User: How can a small protein cover a mostly helical surface where greasy side chains lie among lysines, arginines and polar groups? The target is the core-binding (CB) domain-containing protein from Pandoraea oxalativorans, and the partner is a 93-residue minibinder.

Target sequence: MQIGTRWRAQVRREGKSISKTFRTKAQASTWAREIEVAVDEGRNLDKVSAKTLVPSIIAHYRVLREESKRPVREKSTEDYTLKQLAEHFNGVTIAELTPKTLVKFAQARHRAGAGAATVNMDISKLGTVLRHTASFLGVSEIPCSRRG

Starting binder: SSLIELIRTIISMLDFLRFLLSSKEFQSALARARARAREEGEVDEEEIREFERVQRAIKRDFQEENGAEEDDERDRFFRAILKEIFLHLVLND

Predicted complex (target, then binder):
Amino acid sequence: MQIGTRWRAQVRREGKSISKTFRTKAQASTWAREIEVAVDEGRNLDKVSAKTLVPSIIAHYRVLREESKRPVREKSTEDYTLKQLAEHFNGVTIAELTPKTLVKFAQARHRAGAGAATVNMDISKLGTVLRHTASFLGVSEIPCSRRG
Amino acid sequence: SSLIELIRTIISMLDFLRFLLSSKEFQSALARARARAREEGEVDEEEIREFERVQRAIKRDFQEENGAEEDDERDRFFRAILKEIFLHLVLND
């Protein structure tokens, strides 16, 4: 969808929508396809591997929240944080979460005007998503003694 | 099992990155290195050594607060995070 000289991608599921504008139609189409794949994968995520995409485990986290009747509220701080994470790590696998890619995320957030506290919250949320992924893998022995 | 270990390693890296971003000592060291790089256009060997000293101090503080035992693999990841932060925030800013 074109709006002036920019292209809008929109993905709608279960009464929720996410959208973003891009400079090219190809960028908008790729973004929408990748988000749709990740959302579908997250709903049917049986098996997680090192090649599983980060947006897919974020989508799965949202599904788990809905199934526990504690959905991530639209337009909440958490909702925006999860969208920022999915956007930045679009096309990135769990295995590709390395010192380099994590530092690039922090730098990108800083350049966008985020302060240290905001970047800390973003990183903390990614940690939360990963902890839920580990729990989904059926490991009841994940240490509960970790404070955060 | 190896996926769970990977996830635990990534979580450790995230925890350390958050610790660094909250550290006033680290922020001060980065500010000094960034100022030098802007003036000279490059980072000399003394600045690298100073950054490495700060890295060791911060790692020590992190291990003391988190009760972590030394582990060569974890140490390599922590050092890699510090190196990437230094290179990206000092040289590419």

Advisor: It has to bury the greasy patches without stranding polar groups away from water. The starting design lays helices 1 and 4 against the site. Every structure and outcome here is computed, with no laboratory measurement behind it.

User: Each step changes the incumbent, the best design so far. After the binder swap L89F, does binding go down?

Advisor: No, it is predicted to go up. Leu89 on helix 4 has no steady contact, whereas Phe89 reaches the target's Val103, Ala106, Gln107 and His110. The broad ring probably covers surface that leucine leaves open. L89F joins the incumbent.

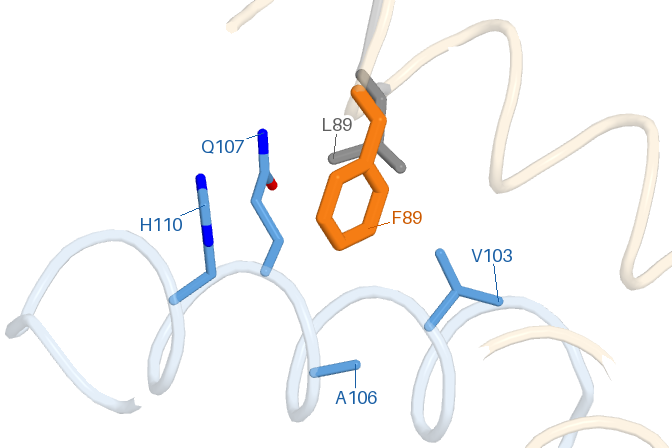
L89F by target Val103, Ala106, Gln107 and His110, with the old side chain gray, the new one orange and target residues blue. In every panel, a dashed line is a polar contact in that particular model; a bond that most other predictions lack is treated as absent in the text.

User: Is complex formation favoured or disfavoured by N92L?

Advisor: Neither, in the prediction. Asn92, in the binder's tail, has a backbone hydrogen bond with target Arg111, which leucine only grazes. That bond seems to matter little, and the incumbent stays.

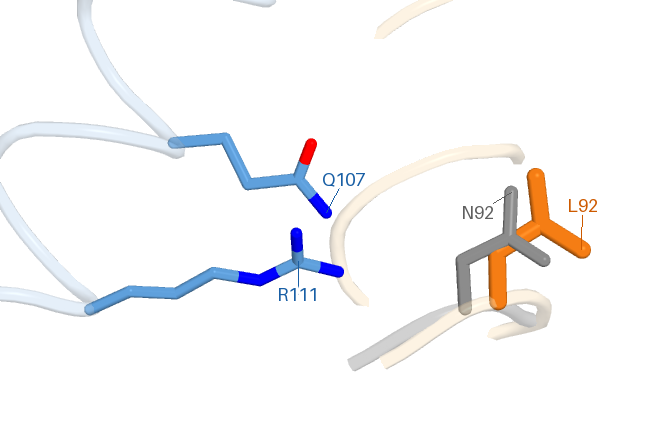
N92L beside target Gln107 and Arg111.

User: Predict the consequence of L17E, I81Y and I85W for target engagement.

Advisor: Probably far weaker engagement, so all are dropped. On helix 1, Glu17 keeps target Ile123 but loses Leu102. On helix 4, Tyr81 extends from target Pro99 to Leu102 and Val103, while Trp85 trades Val103 for Ala106. A buried charge and crowding rings are both plausible causes.

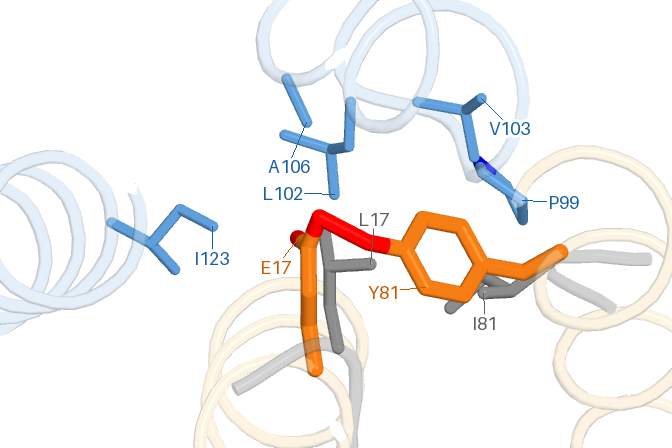
I81Y and L17E among target Pro99, Leu102, Val103 and Ile123.

User: With D93Q, would the binder hold on more firmly?

Advisor: No, about as firmly as before, by prediction. The terminal Asp93 forms a salt bridge with target Arg111, while glutamine just brushes Arg111 and Gln107. An ion pair at the watery edge may be worth little. Asp93 stays.

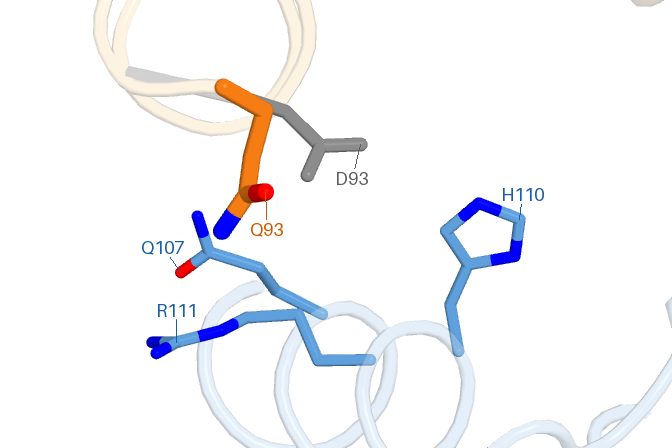
D93Q near target Gln107, His110 and Arg111.

User: Does binding go down after L14Y?

Advisor: Yes, it is predicted to fall sharply. Leu14 on helix 1 nestles against target Leu102, Ile123 and Leu126. With tyrosine, no reliable binding arrangement emerges, so I can only infer that its ring and hydroxyl suit this greasy pocket poorly. Leucine remains.

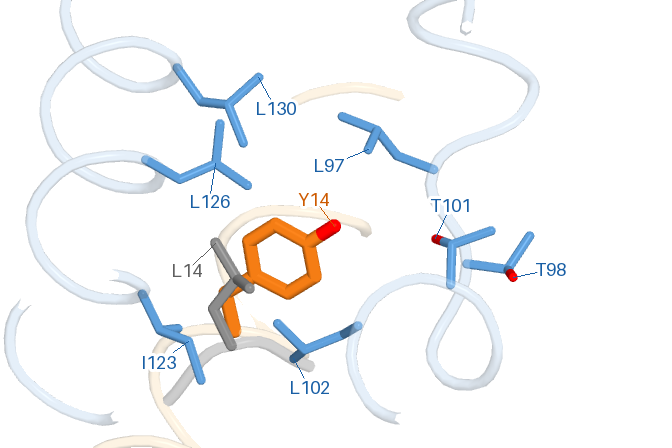
L14Y with target Leu102, Ile123, Leu126 and Leu130.

User: Do R18K, F19P and D93Q together favour the complex?

Advisor: They are predicted to disfavour it strongly and are discarded. Like Arg18, Lys18 touches target Asn120 and Ser124, but it loses Ile123 and shifts a hydrogen bond from Asn120 to Ser124. Gln93 again gives up the salt bridge, which is harmless alone. Position 19 has no steady contact either way, but proline could distort helix 1. The blame cannot be divided between R18K and F19P.

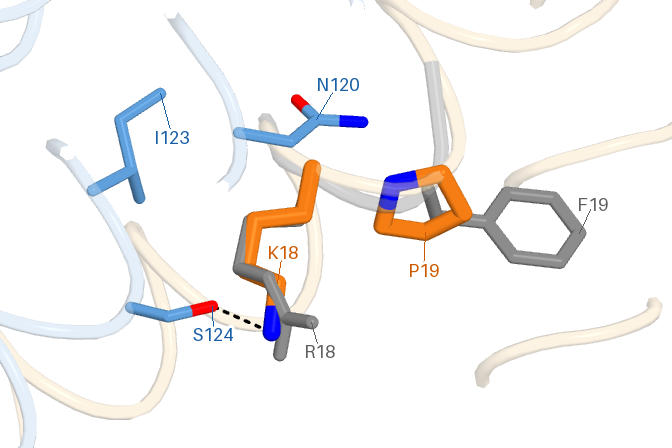
R18K and F19P near target Asn120, Ile123 and Ser124.

User: What does I10H do to engagement?

Advisor: It probably weakens it greatly. Ile10 on helix 1 rests against target Ile94, Leu97 and Leu130. Histidine hydrogen-bonds to the backbone of Ile94 and Leu97 but packs only against Leu97, and binder Leu6, Leu17 and Leu21 lose contacts too. Polar bonds apparently cannot replace this nonpolar fit, so Ile10 stays.

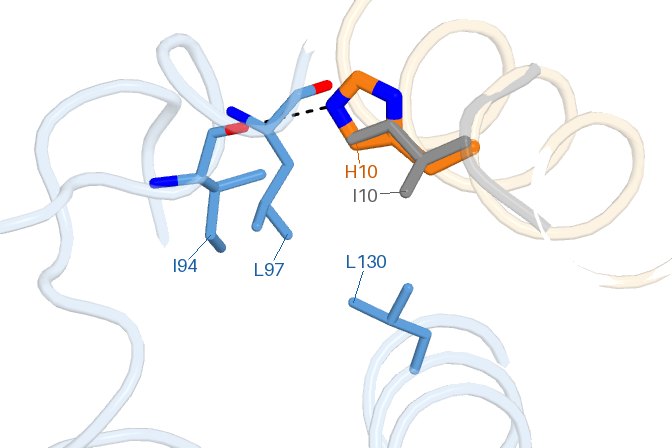
I10H against target Ile94, Leu97 and Leu130.

User: Would S1H, E84W and F89Q give a firmer hold?

Advisor: No, the modelled hold is less firm, and the incumbent stands. His1 loses serine's faint touch on target Glu141. Trp84 adds target Pro99 to glutamate's Lys100 and Val103. Gln89 gives up the ring's packing and merely skims Gln107. That loss is a likely cause given the first step, though it is not isolated here.

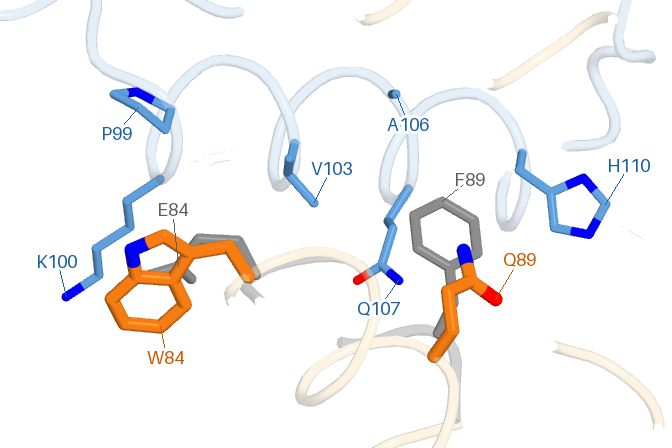
E84W and F89Q along target Pro99, Lys100, Val103, Gln107 and His110.

User: Does N92M lower binding?

Advisor: No, predicted binding stays level. Like leucine, methionine loses the backbone hydrogen bond and hardly meets target Arg111, suggesting little for a greasy side chain to grip. Asn92 is retained.

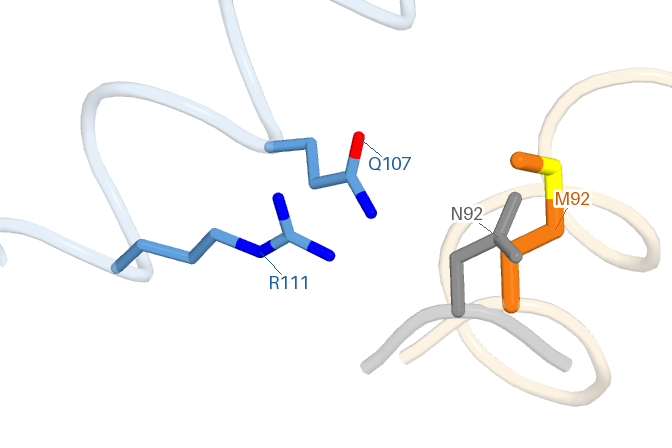
N92M beside target Gln107 and Arg111.

User: Is the complex favoured or disfavoured by L21F?

Advisor: Favoured, in the prediction. Leu21 on helix 1 touches only target Val119, while phenylalanine also reaches Ala106 and Ile123. The wider nonpolar coverage seems to outweigh a hydrogen bond lost between binder Arg18 and target Asn120. L21F is carried forward.

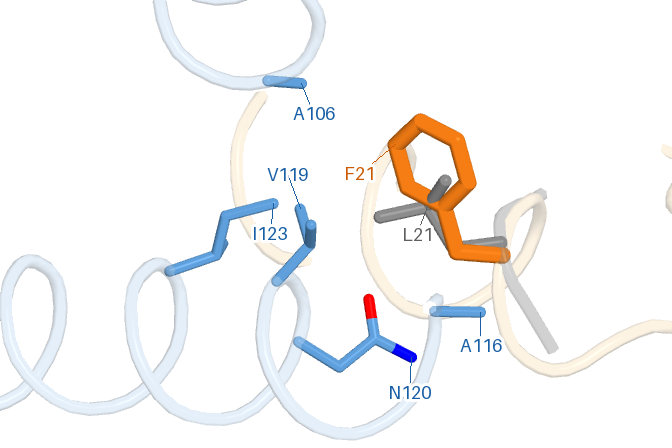
L21F among target Ala106, Val119 and Ile123.

User: Predict the consequence of H88Q.

Advisor: Probably no change in engagement. Both residues lie against target Val103 and Lys104 from helix 4. Glutamine loses histidine's packing and backbone hydrogen bond with Gln107 but bonds to the backbone of Lys100, perhaps an even trade. His88 stays.

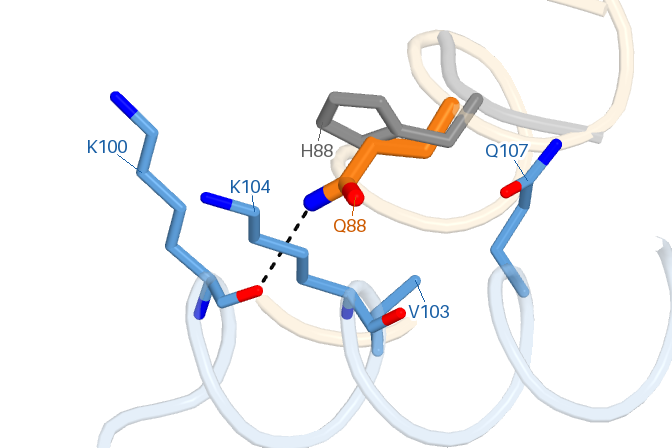
H88Q by target Lys100, Val103, Lys104 and Gln107.

User: Would the binder grip more firmly with R18Q, I85F and D93F?

Advisor: No, less firmly by prediction, so none is kept. Gln18 still meets target Asn120, Ile123 and Ser124, Phe85 touches Val103 as isoleucine does, and position 93 still only grazes Gln107 and Arg111. Such similar contacts do not explain the decline.

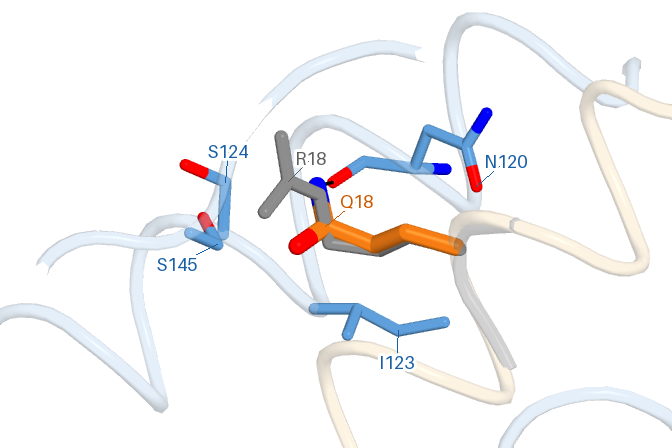
R18Q near target Asn120, Ile123 and Ser124.

User: Does binding drop after A80W?

Advisor: Yes, a large drop is predicted. Ala80 on helix 4 touches target Pro99, and tryptophan adds Lys100 and Val103. However, binder Leu17 loses Leu102, Glu84 loses Lys100, and Arg18 loses its backbone bond with Asn120 and nears the like-charged target Arg131. The bulky ring may push the binder out of position. Alanine stays.

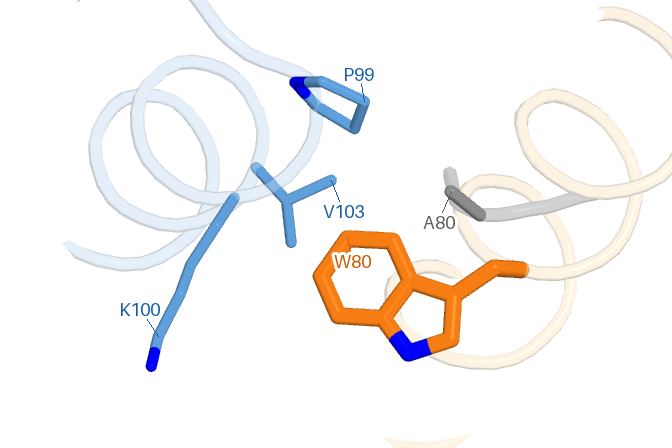
A80W against target Pro99, Lys100 and Val103.

User: Do R18M, A68I and E73A favour or disfavour the complex?

Advisor: They are predicted to favour it, and all three enter the incumbent. Met18 keeps arginine's packing on target Asn120, Ile123 and Ser124 and the backbone bond with Asn120. Loop position 68 and helix 4 position 73 have no steady contact before or after. A neutral, greasy chain may suit this spot near target Arg131, but the contacts show no gain and no single swap can take the credit.

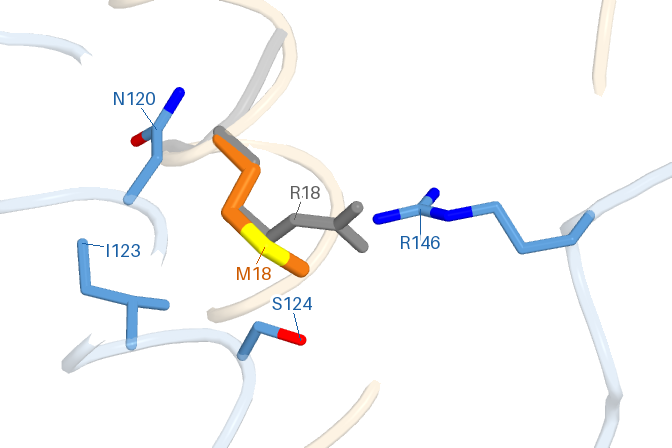
R18M by target Asn120, Ile123 and Ser124.

User: What follows for engagement from I4M?

Advisor: Probably no change. Ile4, near the start of helix 1, touches target Leu137, and methionine adds Ala134. The extra contact may be too peripheral to matter, and Ile4 remains.

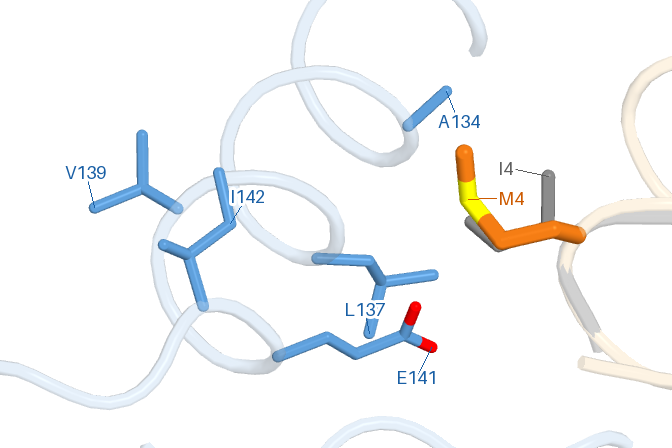
I4M near target Ala134 and Leu137.

User: With I10Q, L14A and I81Y, would the hold be firmer?

Advisor: No, it is expected to be far looser, and the incumbent stays. Gln10, like histidine, swaps packing on target Ile94 and Leu130 for backbone hydrogen bonds. Ala14 loses Leu102 and Leu126 and scarcely reaches Ile123. Tyr81 spreads from Pro99 to Lys100 and Val103. An emptied nonpolar core is a likely cause, though the swaps are not separated.

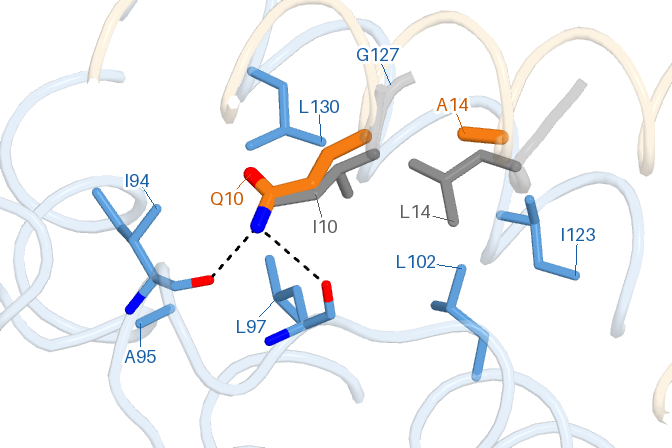
I10Q and L14A facing target Ile94, Leu97, Leu102, Ile123 and Leu130.

User: Does binding go down after L6F, I81L and E84A?

Advisor: Yes, steeply in the prediction, so these are left out. Phe6 on helix 1 adds target Ile94 to Ala95, and Leu81 adds Val103 to Pro99. Ala84 keeps Val103 but loses Pro99 and Lys100. Binder Ile10, Met13 and Leu17 each lose a contact, suggesting a disturbed fit that cannot be pinned on one swap.

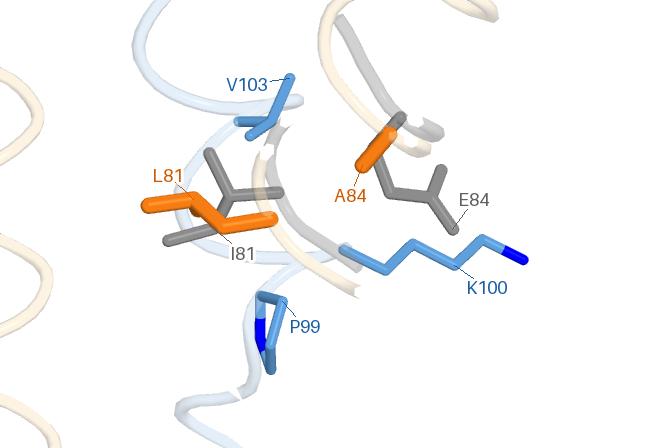
E84A and I81L by target Pro99, Lys100 and Val103.

User: Which design comes out best?

Advisor: The one carrying L89F, L21F, R18M, A68I and E73A. It is predicted to bind far better than the start, with a confidently modelled interface.

Final binder: SSLIELIRTIISMLDFLMFLFSSKEFQSALARARARAREEGEVDEEEIREFERVQRAIKRDFQEENGIEEDDARDRFFRAILKEIFLHFVLND

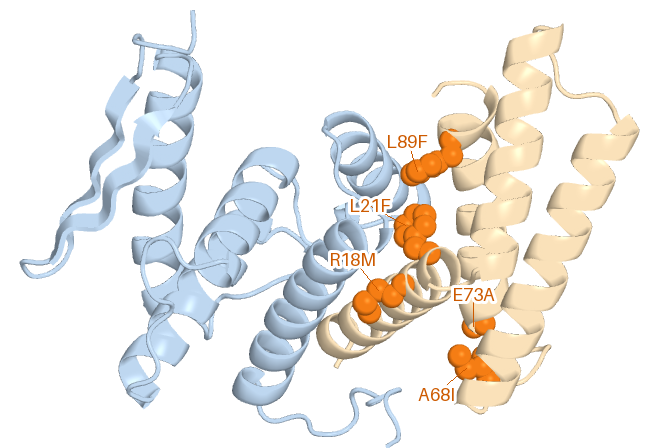
The final complex, with the target pale blue, the binder pale orange and the side chains that differ from the start as orange spheres.

User: What does this target want from a binder?

Advisor: The predictions favour a snug aliphatic core on helix 1, with Ile10 and Leu14, alongside Leu17, covering the target's Ile94, Leu97, Leu102, Ile123, Leu126 and Leu130. They favour phenylalanine at binder positions 21 and 89, where the rings reach target Ala106 and its surroundings. Met18 belongs to the best design, although its own contribution is unknown.

On helix 4, they favour a small residue at 80 against target Pro99. Ile81, Glu84 and Ile85 are best left in place, though the evidence comes only from combined swaps. Binder positions 4, 88, 92 and 93 tolerate the single swaps tried without gaining from them. The predictions argue against polar side chains at 10, large rings at 14 or 80 and, less certainly, charge at 17 or proline within helix 1.